Interviewer: The target is an archaeal protein of the gamma carbonic anhydrase family: MHEEDHPRIIESNGKRPKISPTAYVAPTATVIGNVTIGDYSSIWGNTVIRGDDSRITIGMRTNIQEGTIVHTPYNFKVTIGNDVTIAHGCIIHGCELENLTCVSIGGAVFDGASIGTGAIVDSKAFVTEGTRIPPRTLVHGNPGRPVRVLTDLEQRHIQLWADWYVEKVKAILSGKERA

The starting design is a 94-residue minibinder: GKEEFEKFLKSQVEIVFEDLKDASEEEATSLLSLFPKDFLEEMFASKSFAEFFGKLDKEEKKKMLKVQIKVMKKLDFPEEAIKSVEKELEKLEQ

Backbone model:
Amino acid sequence: MHEEDHPRIIESNGKRPKISPTAYVAPTATVIGNVTIGDYSSIWGNTVIRGDDSRITIGMRTNIQEGTIVHTPYNFKVTIGNDVTIAHGCIIHGCELENLTCVSIGGAVFDGASIGTGAIVDSKAFVTEGTRIPPRTLVHGNPGRPVRVLTDLEQRHIQLWADWYVEKVKAILSGKERA
Amino acid sequence: GKEEFEKFLKSQVEIVFEDLKDASEEEATSLLSLFPKDFLEEMFASKSFAEFFGKLDKEEKKKMLKVQIKVMKKLDFPEEAIKSVEKELEKLEQ
């Protein structure tokens, strides 16, 4: 692998990102500071993850797709659980995403907000500061509002989406043992 | 690689088809509209999707194509891709 094909993993304020050996981080991604990334999680191209004084914790089997920005402002940590799907071009800023949540294309979640287990922030929804989204809730609009409870069927598929990205990671890692 | 991903896709496509088996057109549209767009793009284009679609009877095929079109429009898929599926539906309705 050429050196220019490596992601930018950057120390900040004496903290260097800790990234599981089984996680995937795309060459064009940038990961800065106090960040931990768990097993089989994936960070896709042109994503920026910047944990300054406050920490960013990303669990296992979570995918953060192209162009997403994850940032800790002063006094707000970011906690992203396991099996979370964060689609293209999202803004994840000072908030908590519990396990099995999804932030769809262009969604935004701001300081102090929390997205409960199994909830979905629909495309382009904007969850404002301090908003607490209950579990299994579909959020729509700007400002983001709960619009209904997700069905058991819909809930099952959130796991499917995470599993898909885990398999993509496994395929990339095994196909790139010296690719 | 591609081969490993296609094997995984086959199992996932089977789960999706089984879950939609008794769903109405509206229920299926609602469910698939929640899927990440990239997931749907890969699923719809996969050999596994084509294989399972081919096993459907004529009425099931019509329903799936109608659902697919509605979902693609809601998620802003390229017009050319939508028209391709619309043409496929027209052939079945003749």
């Amino acid at each position: 692998m050429h050196e220019e094909d490596h992601p930018r993993i950057i120390e900040s304020n004496g903290k260097r990102p800790k990234i599981s050996p089984t996680a995937y981080v795309a060459p064009t991604a940038t990961v800065i500071g106090n960040v931990t990334i768990g097993d089989y999680s994936s960070i896709w191209g042109n994503t920026v993850i910047r944990g300054d004084d406050s920490r960013i914790t990303i669990g296992m089997r979570t995918n953060i797709q192209e162009g997403t920005i994850v940032h800790t402002p002063y006094n707000f940590k970011v906690t992203i659980g396991n099996d979370v799907t964060i689609a293209h071009g999202c803004i994840i800023h000072g908030c908590e995403l519990e396990n099995l949540t999804c932030v769809s294309i262009g969604g935004a979640v701001f300081d102090g907000a929390s997205i409960g287990t199994g909830a979905i922030v629909d495309s382009k929804a904007f969850v404002t500061e301090g908003t607490r989204i209950p579990p299994r809730t579909l959020v729509h609009g700007n400002p983001g509002r709960p619009v209904r409870v997700l069905t058991d069927l819909e809930q099952r598929h959130i796991q499917l989406w995470a599993d898909w990205y885990v398999e993509k990671v496994k395929a990339i890692l095994s196909g790139k043992e010296r690719a | 690689g591609k081969e490993e991903f296609e094997k995984f896709l086959k199992s996932q496509v089977e789960i999706v088809f089984e879950d939609l088996k008794d769903a109405s057109e509206e229920e299926a549209t609602s469910l698939l509209s929640l899927f990440p767009k990239d997931f749907l793009e890969e699923m719809f284009a996969s050999k596994s999707f084509a294989e399972f679609f081919g096993k459907l009877d004529k009425e099931e095929k019509k329903k799936m194509l109608k659902v697919q079109i509605k979902v693609m429009k809601k998620l802003d898929f390229p017009e050319e891709a939508i028209k391709s599926v619309e043409k496929e539906l027209e052939k079945l309705e003749q």

How does it sit?

Designer: Every structure and binding effect here is computed, with nothing measured. The binder lies mainly along one target helix. Its first helix places Phe5, Phe8, Leu9 and Gln12 around target Trp164, Ile15 against target Leu160, and Asp19 beside target Arg156 and His157. Binder Leu31 and Leu34 meet target Glu154, while Phe35 and Pro36 in the following loop cover target Trp161. The binder's third helix adds Phe39 and Glu42 against target Trp164.

Interviewer: What happens with I15D and D19M?

Designer: That design is predicted to bind far worse. In the start, Ile15 touches target Leu160, and Asp19 forms a salt bridge to target Arg156 and a hydrogen bond to His157. The mutant cannot be placed reliably, but putting charge at a greasy contact and removing it from a polar one could both cost something. The start remains the baseline.

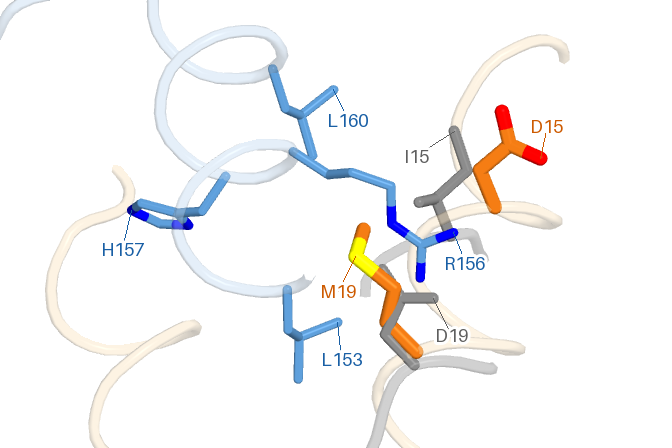
I15D and D19M near target Leu153, Arg156, His157 and Leu160, with old side chains gray, new ones orange and target residues blue. Each close-up shows one of several predicted models, with close polar atoms joined by dashes; only those that persist from model to model count as bonds in the text.

Interviewer: And P36I with E42V?

Designer: The pair is predicted to be deleterious and is dropped. Pro36 normally rests on target Trp161, and Glu42 touches target Trp164 while pairing with Lys168. Valine cannot make that salt bridge, and replacing proline may loosen the loop, but without a dependable pose the cause stays uncertain.

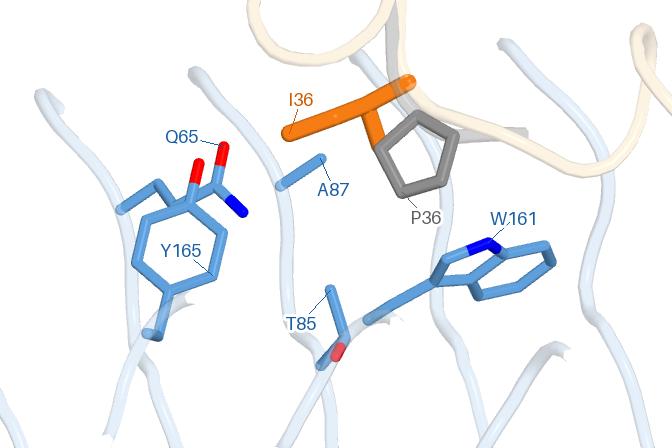
P36I, overlaid on the earlier pose, near target Trp161 and Tyr165.

Interviewer: What about F5W, in the first helix?

Designer: It is predicted to be neutral, so the baseline stays. Phe5 lies against target Trp164 and Lys168. The larger tryptophan keeps both and also reaches Glu167, with no evident gain.

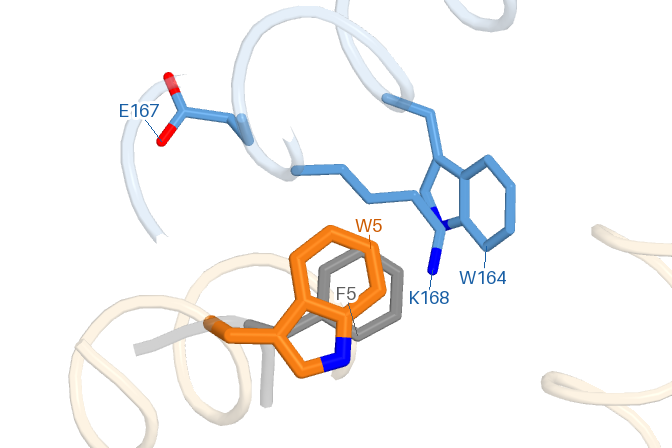
F5W beside target Trp164, Glu167 and Lys168.

Interviewer: How do E26K and F39V fare?

Designer: Together they are predicted to be harmless, though neither is kept. Position 26, in the second helix, has no lasting target contact with either charge. Phe39 touches target Trp161 and Trp164, whereas valine reaches only Trp164, which suggests that the ring is dispensable here.

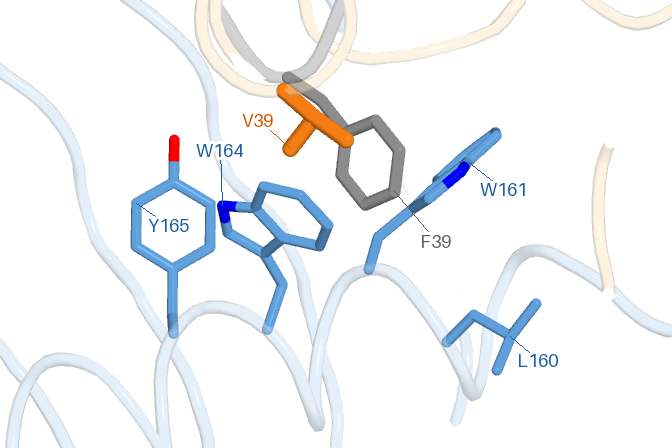
F39V near target Trp161, Trp164 and Tyr165.

Interviewer: What does F35Y do in the loop?

Designer: This design is predicted to bind better and becomes the baseline. Tyrosine preserves phenylalanine's contacts with target His157 and Trp161 and adds a hydrogen bond to His157. Binder Ser30 also gains hydrogen bonds to target Arg148 and Glu154. The likely advantage is a polar attachment that sacrifices no aromatic surface.

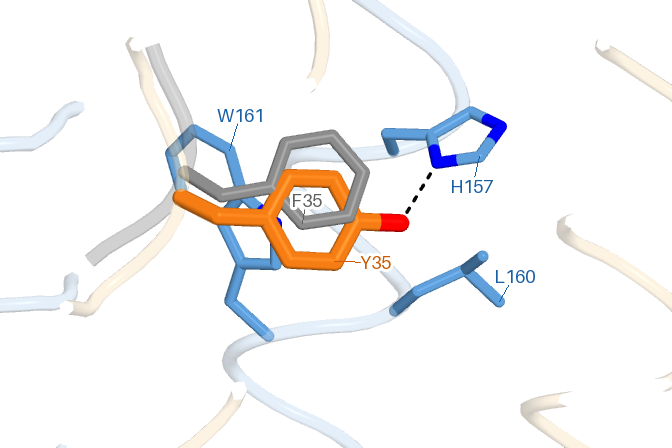
F35Y beside target His157, Leu160 and Trp161.

Interviewer: What comes of adding E4K and F5W?

Designer: The combination is predicted to be beneficial, and both mutations join the baseline. The contacts don't explain why. Neither glutamate nor lysine at position 4 steadily touches the target, and either ring at position 5 now meets target Trp164, Glu167 and Lys168. F5W alone is neutral in the start, but that design lacks Tyr35, so neither mutation can take the credit.

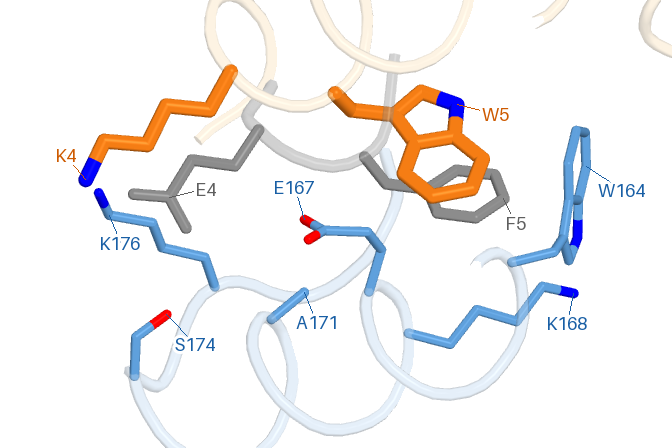
E4K and F5W, with target Trp164, Glu167 and Lys168.

Interviewer: How about Q12F, further along that helix?

Designer: Predicted binding is worse, and the baseline stands. Gln12 hydrogen-bonds to the backbone of target Leu160. Phenylalanine trades that for nonpolar contact with Leu160, Trp161 and Trp164, and the binder shifts. Among other changes, its Glu26 gains a salt bridge to target Arg148, while Ser30 loses its bond to that arginine and Leu31 leaves target Glu154. Fitting the ring may cost more than it returns.

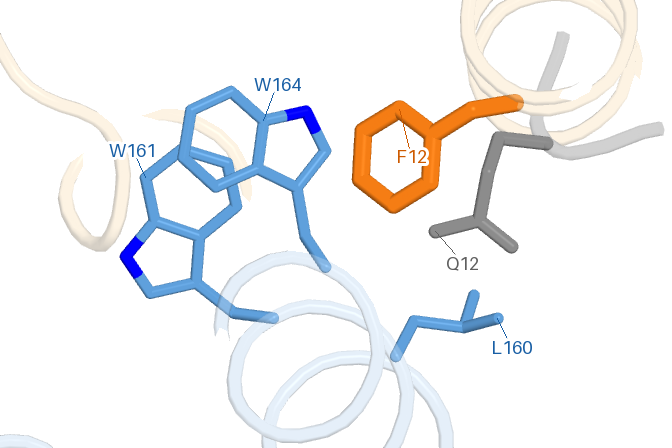
Q12F beside target Leu160, Trp161 and Trp164.

Interviewer: And L34R together with P36S?

Designer: They are predicted to be very harmful and are discarded. Leu34, in the second helix, sits against target Leu138, Glu154 and Trp161. Arginine keeps Trp161 but exchanges the others for Ile120 and a salt bridge to Asp122. Serine loses proline's contact with target Trp161, and binder Phe39 and Glu42 each lose a tryptophan contact. The new charge pair apparently cannot make up for the disturbed packing.

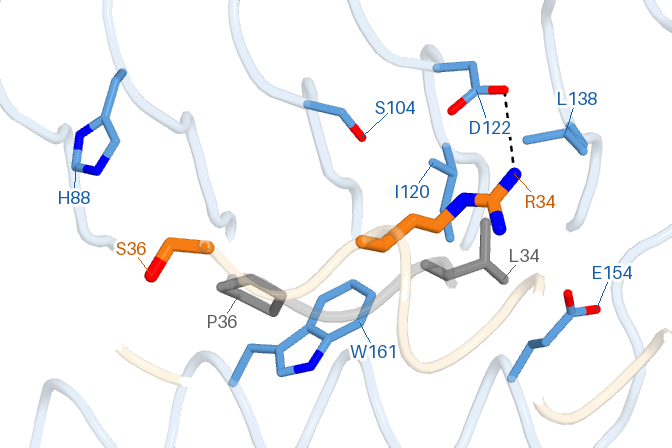
L34R and P36S near target Ile120, Asp122, Leu138 and Trp161.

Interviewer: What does L34K do by itself?

Designer: It is predicted to bind far worse, so Leu34 stays. Lysine touches target Cys102 and Trp161, giving up Leu138 and Glu154. The binder moves, and its Asp19 loses the hydrogen bond to target His157. Both designs that alter position 34 are consistent with a site that prefers a hydrophobic side chain to a long, positive one.

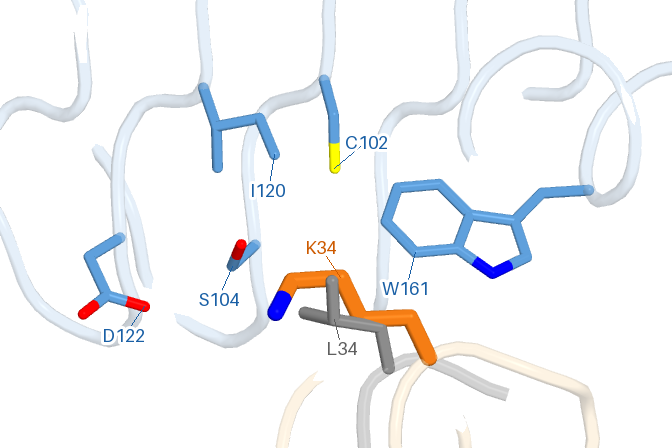
L34K, with the old binder overlaid on the new pose, near target Cys102 and Trp161.

Interviewer: What if Q12F and F39V come together?

Designer: The pair is predicted to be helpful, and both enter the baseline. Phe12 replaces glutamine's backbone hydrogen bond with packing against target Leu160 and Trp164. Val39 keeps the old ring's contacts with target Trp164 and Tyr165 but releases Trp161, and binder Val16 leaves target His157. Q12F alone is predicted to be harmful, and F39V neutral alongside E26K in the start. Since both positions face Trp164, shrinking one plausibly makes room for a ring at the other.

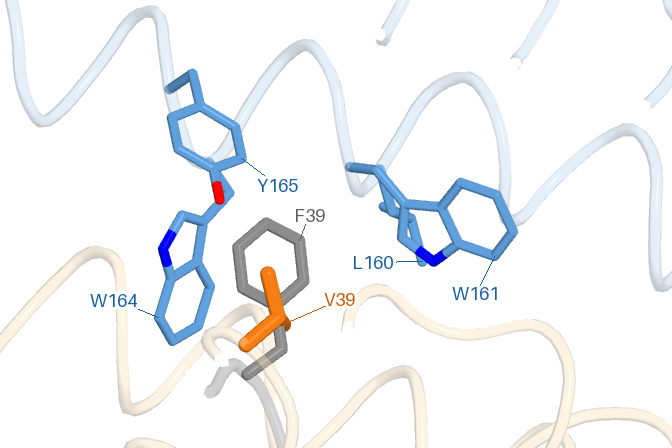
F39V with target Leu160, Trp161, Trp164 and Tyr165.

Interviewer: Where do D19I and S30W lead?

Designer: To a design predicted to bind far worse, which is set aside. Asp19 bonds with target Arg156 and His157, and Ser30 with target Arg148 and Glu154. No trustworthy pose emerges, so the new contacts are unknown. Bulky, largely nonpolar replacements probably break those polar links, though the two effects cannot be separated.

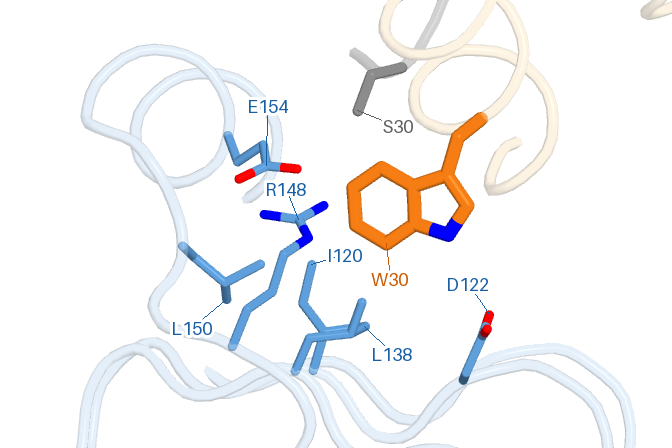
S30W near target Leu138, Arg148 and Glu154.

Interviewer: What is the effect of Y35Q?

Designer: It is predicted to be strongly deleterious, so tyrosine remains. Glutamine still hydrogen-bonds to target His157 and touches Trp161, but lacks tyrosine's packing against the histidine. The hydrogen bond alone seems insufficient without the broad ring.

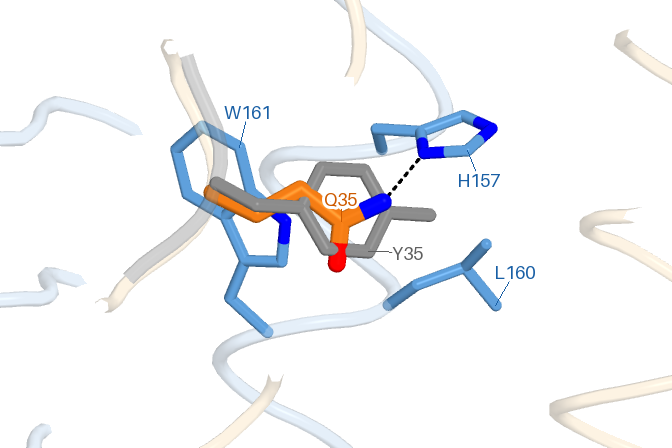
Y35Q beside target His157, Leu160 and Trp161.

Interviewer: And Y35Q with E41Q?

Designer: This is also predicted to bind far worse, leaving the baseline unchanged. Position 41, in the third helix, makes no persistent target contact before or after. Gln35 again keeps the hydrogen bond to target His157 without the packing, and binder Leu34 slips off target Leu138. Y35Q probably accounts for the decline.

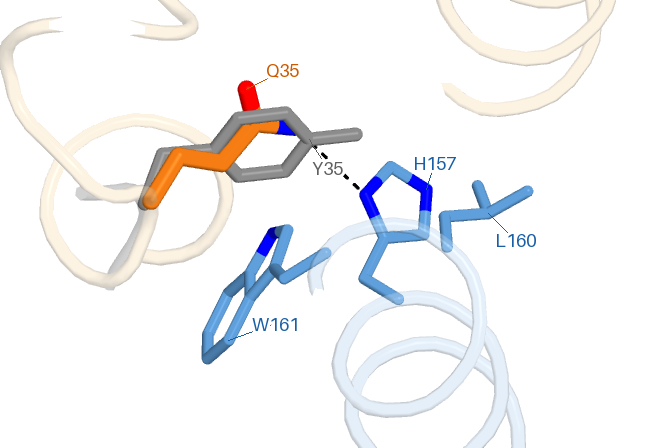
Y35Q in the design with E41Q, near target His157 and Trp161.

Interviewer: What about E42L, in the third helix?

Designer: The mutation is predicted to be harmful and is not kept. Glu42 lies along target Trp164 and pairs with Lys168, while leucine holds neither. Binder Asp38 also loses its hydrogen bond to target His88. New contacts from binder Val16 and Asp19 apparently don't compensate. Glutamate may suit this spot because its carbon chain can meet the ring while its charge reaches the lysine.

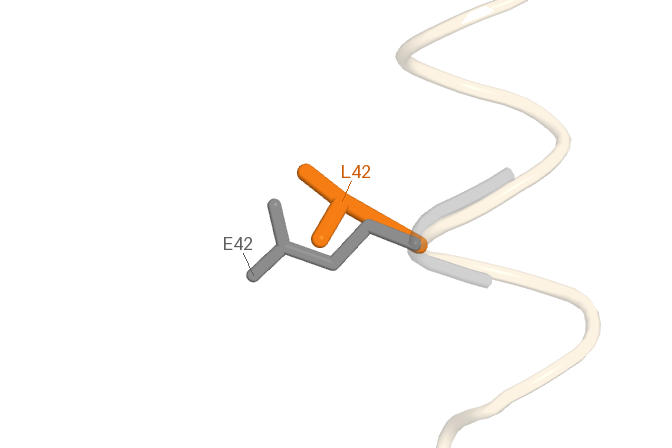
E42L, with the old binder overlaid on the new pose and no target residue near enough to draw.

Interviewer: How do I15E and Y35Q turn out?

Designer: They are predicted to be highly deleterious, and neither is adopted. Glu15 retains isoleucine's contact with target Leu160 and adds a salt bridge to Arg156, but Gln35 again loses the packing against target His157. The new salt bridge does not rescue Y35Q, and the effect of I15E alone is unknown.

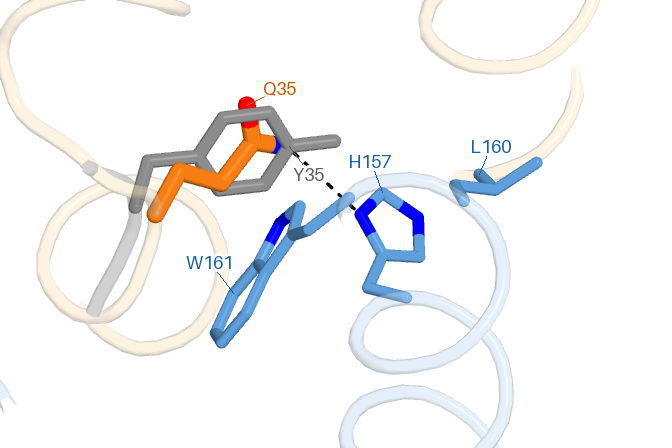
Y35Q in the design with I15E, near target His157, Leu160 and Trp161.

Interviewer: Which design is best overall?

Designer: The one carrying E4K, F5W, Q12F, F35Y and F39V. It is predicted to bind far better than the start, with a confidently modelled interface: GKEKWEKFLKSFVEIVFEDLKDASEEEATSLLSLYPKDVLEEMFASKSFAEFFGKLDKEEKKKMLKVQIKVMKKLDFPEEAIKSVEKELEKLEQ

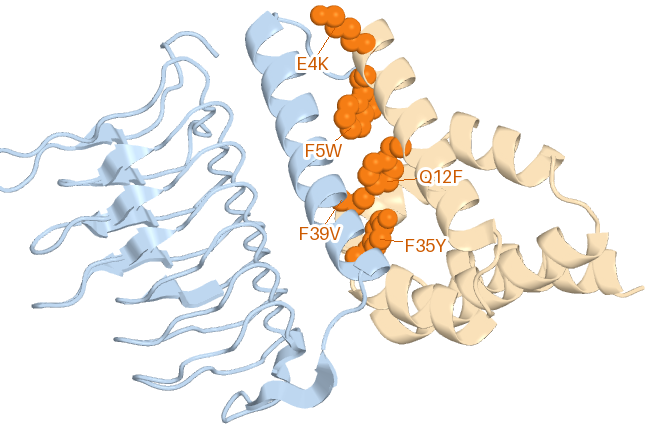
The final complex, with the target pale blue, the binder pale orange and the mutated side chains as orange spheres.

Interviewer: So what does this target want from a binder?

Designer: The predictions favor a hydrophobic cover over target Leu160, Trp161 and Trp164. Binder Trp5, Phe8, Leu9, Phe12 and Val39 surround Trp164, Ile15 meets Leu160, and Leu34, Tyr35 and Pro36 cover Trp161. Position 35 does best with tyrosine, which offers target His157 both a ring and a hydrogen bond. Side chains facing the same patch should be sized together, since phenylalanine at 12 is favored with valine at 39 but not with phenylalanine there.

Around that cover, they favor keeping polar partners: binder Asp19 for target Arg156 and His157, Ser30 for target Arg148 and Glu154, and Glu42 for target Lys168. The evidence for positions 19 and 30 comes only from paired mutations. They disfavor making those polar positions greasy, putting a positive charge at 34, or removing the ring at 35, even when the design gains a salt bridge.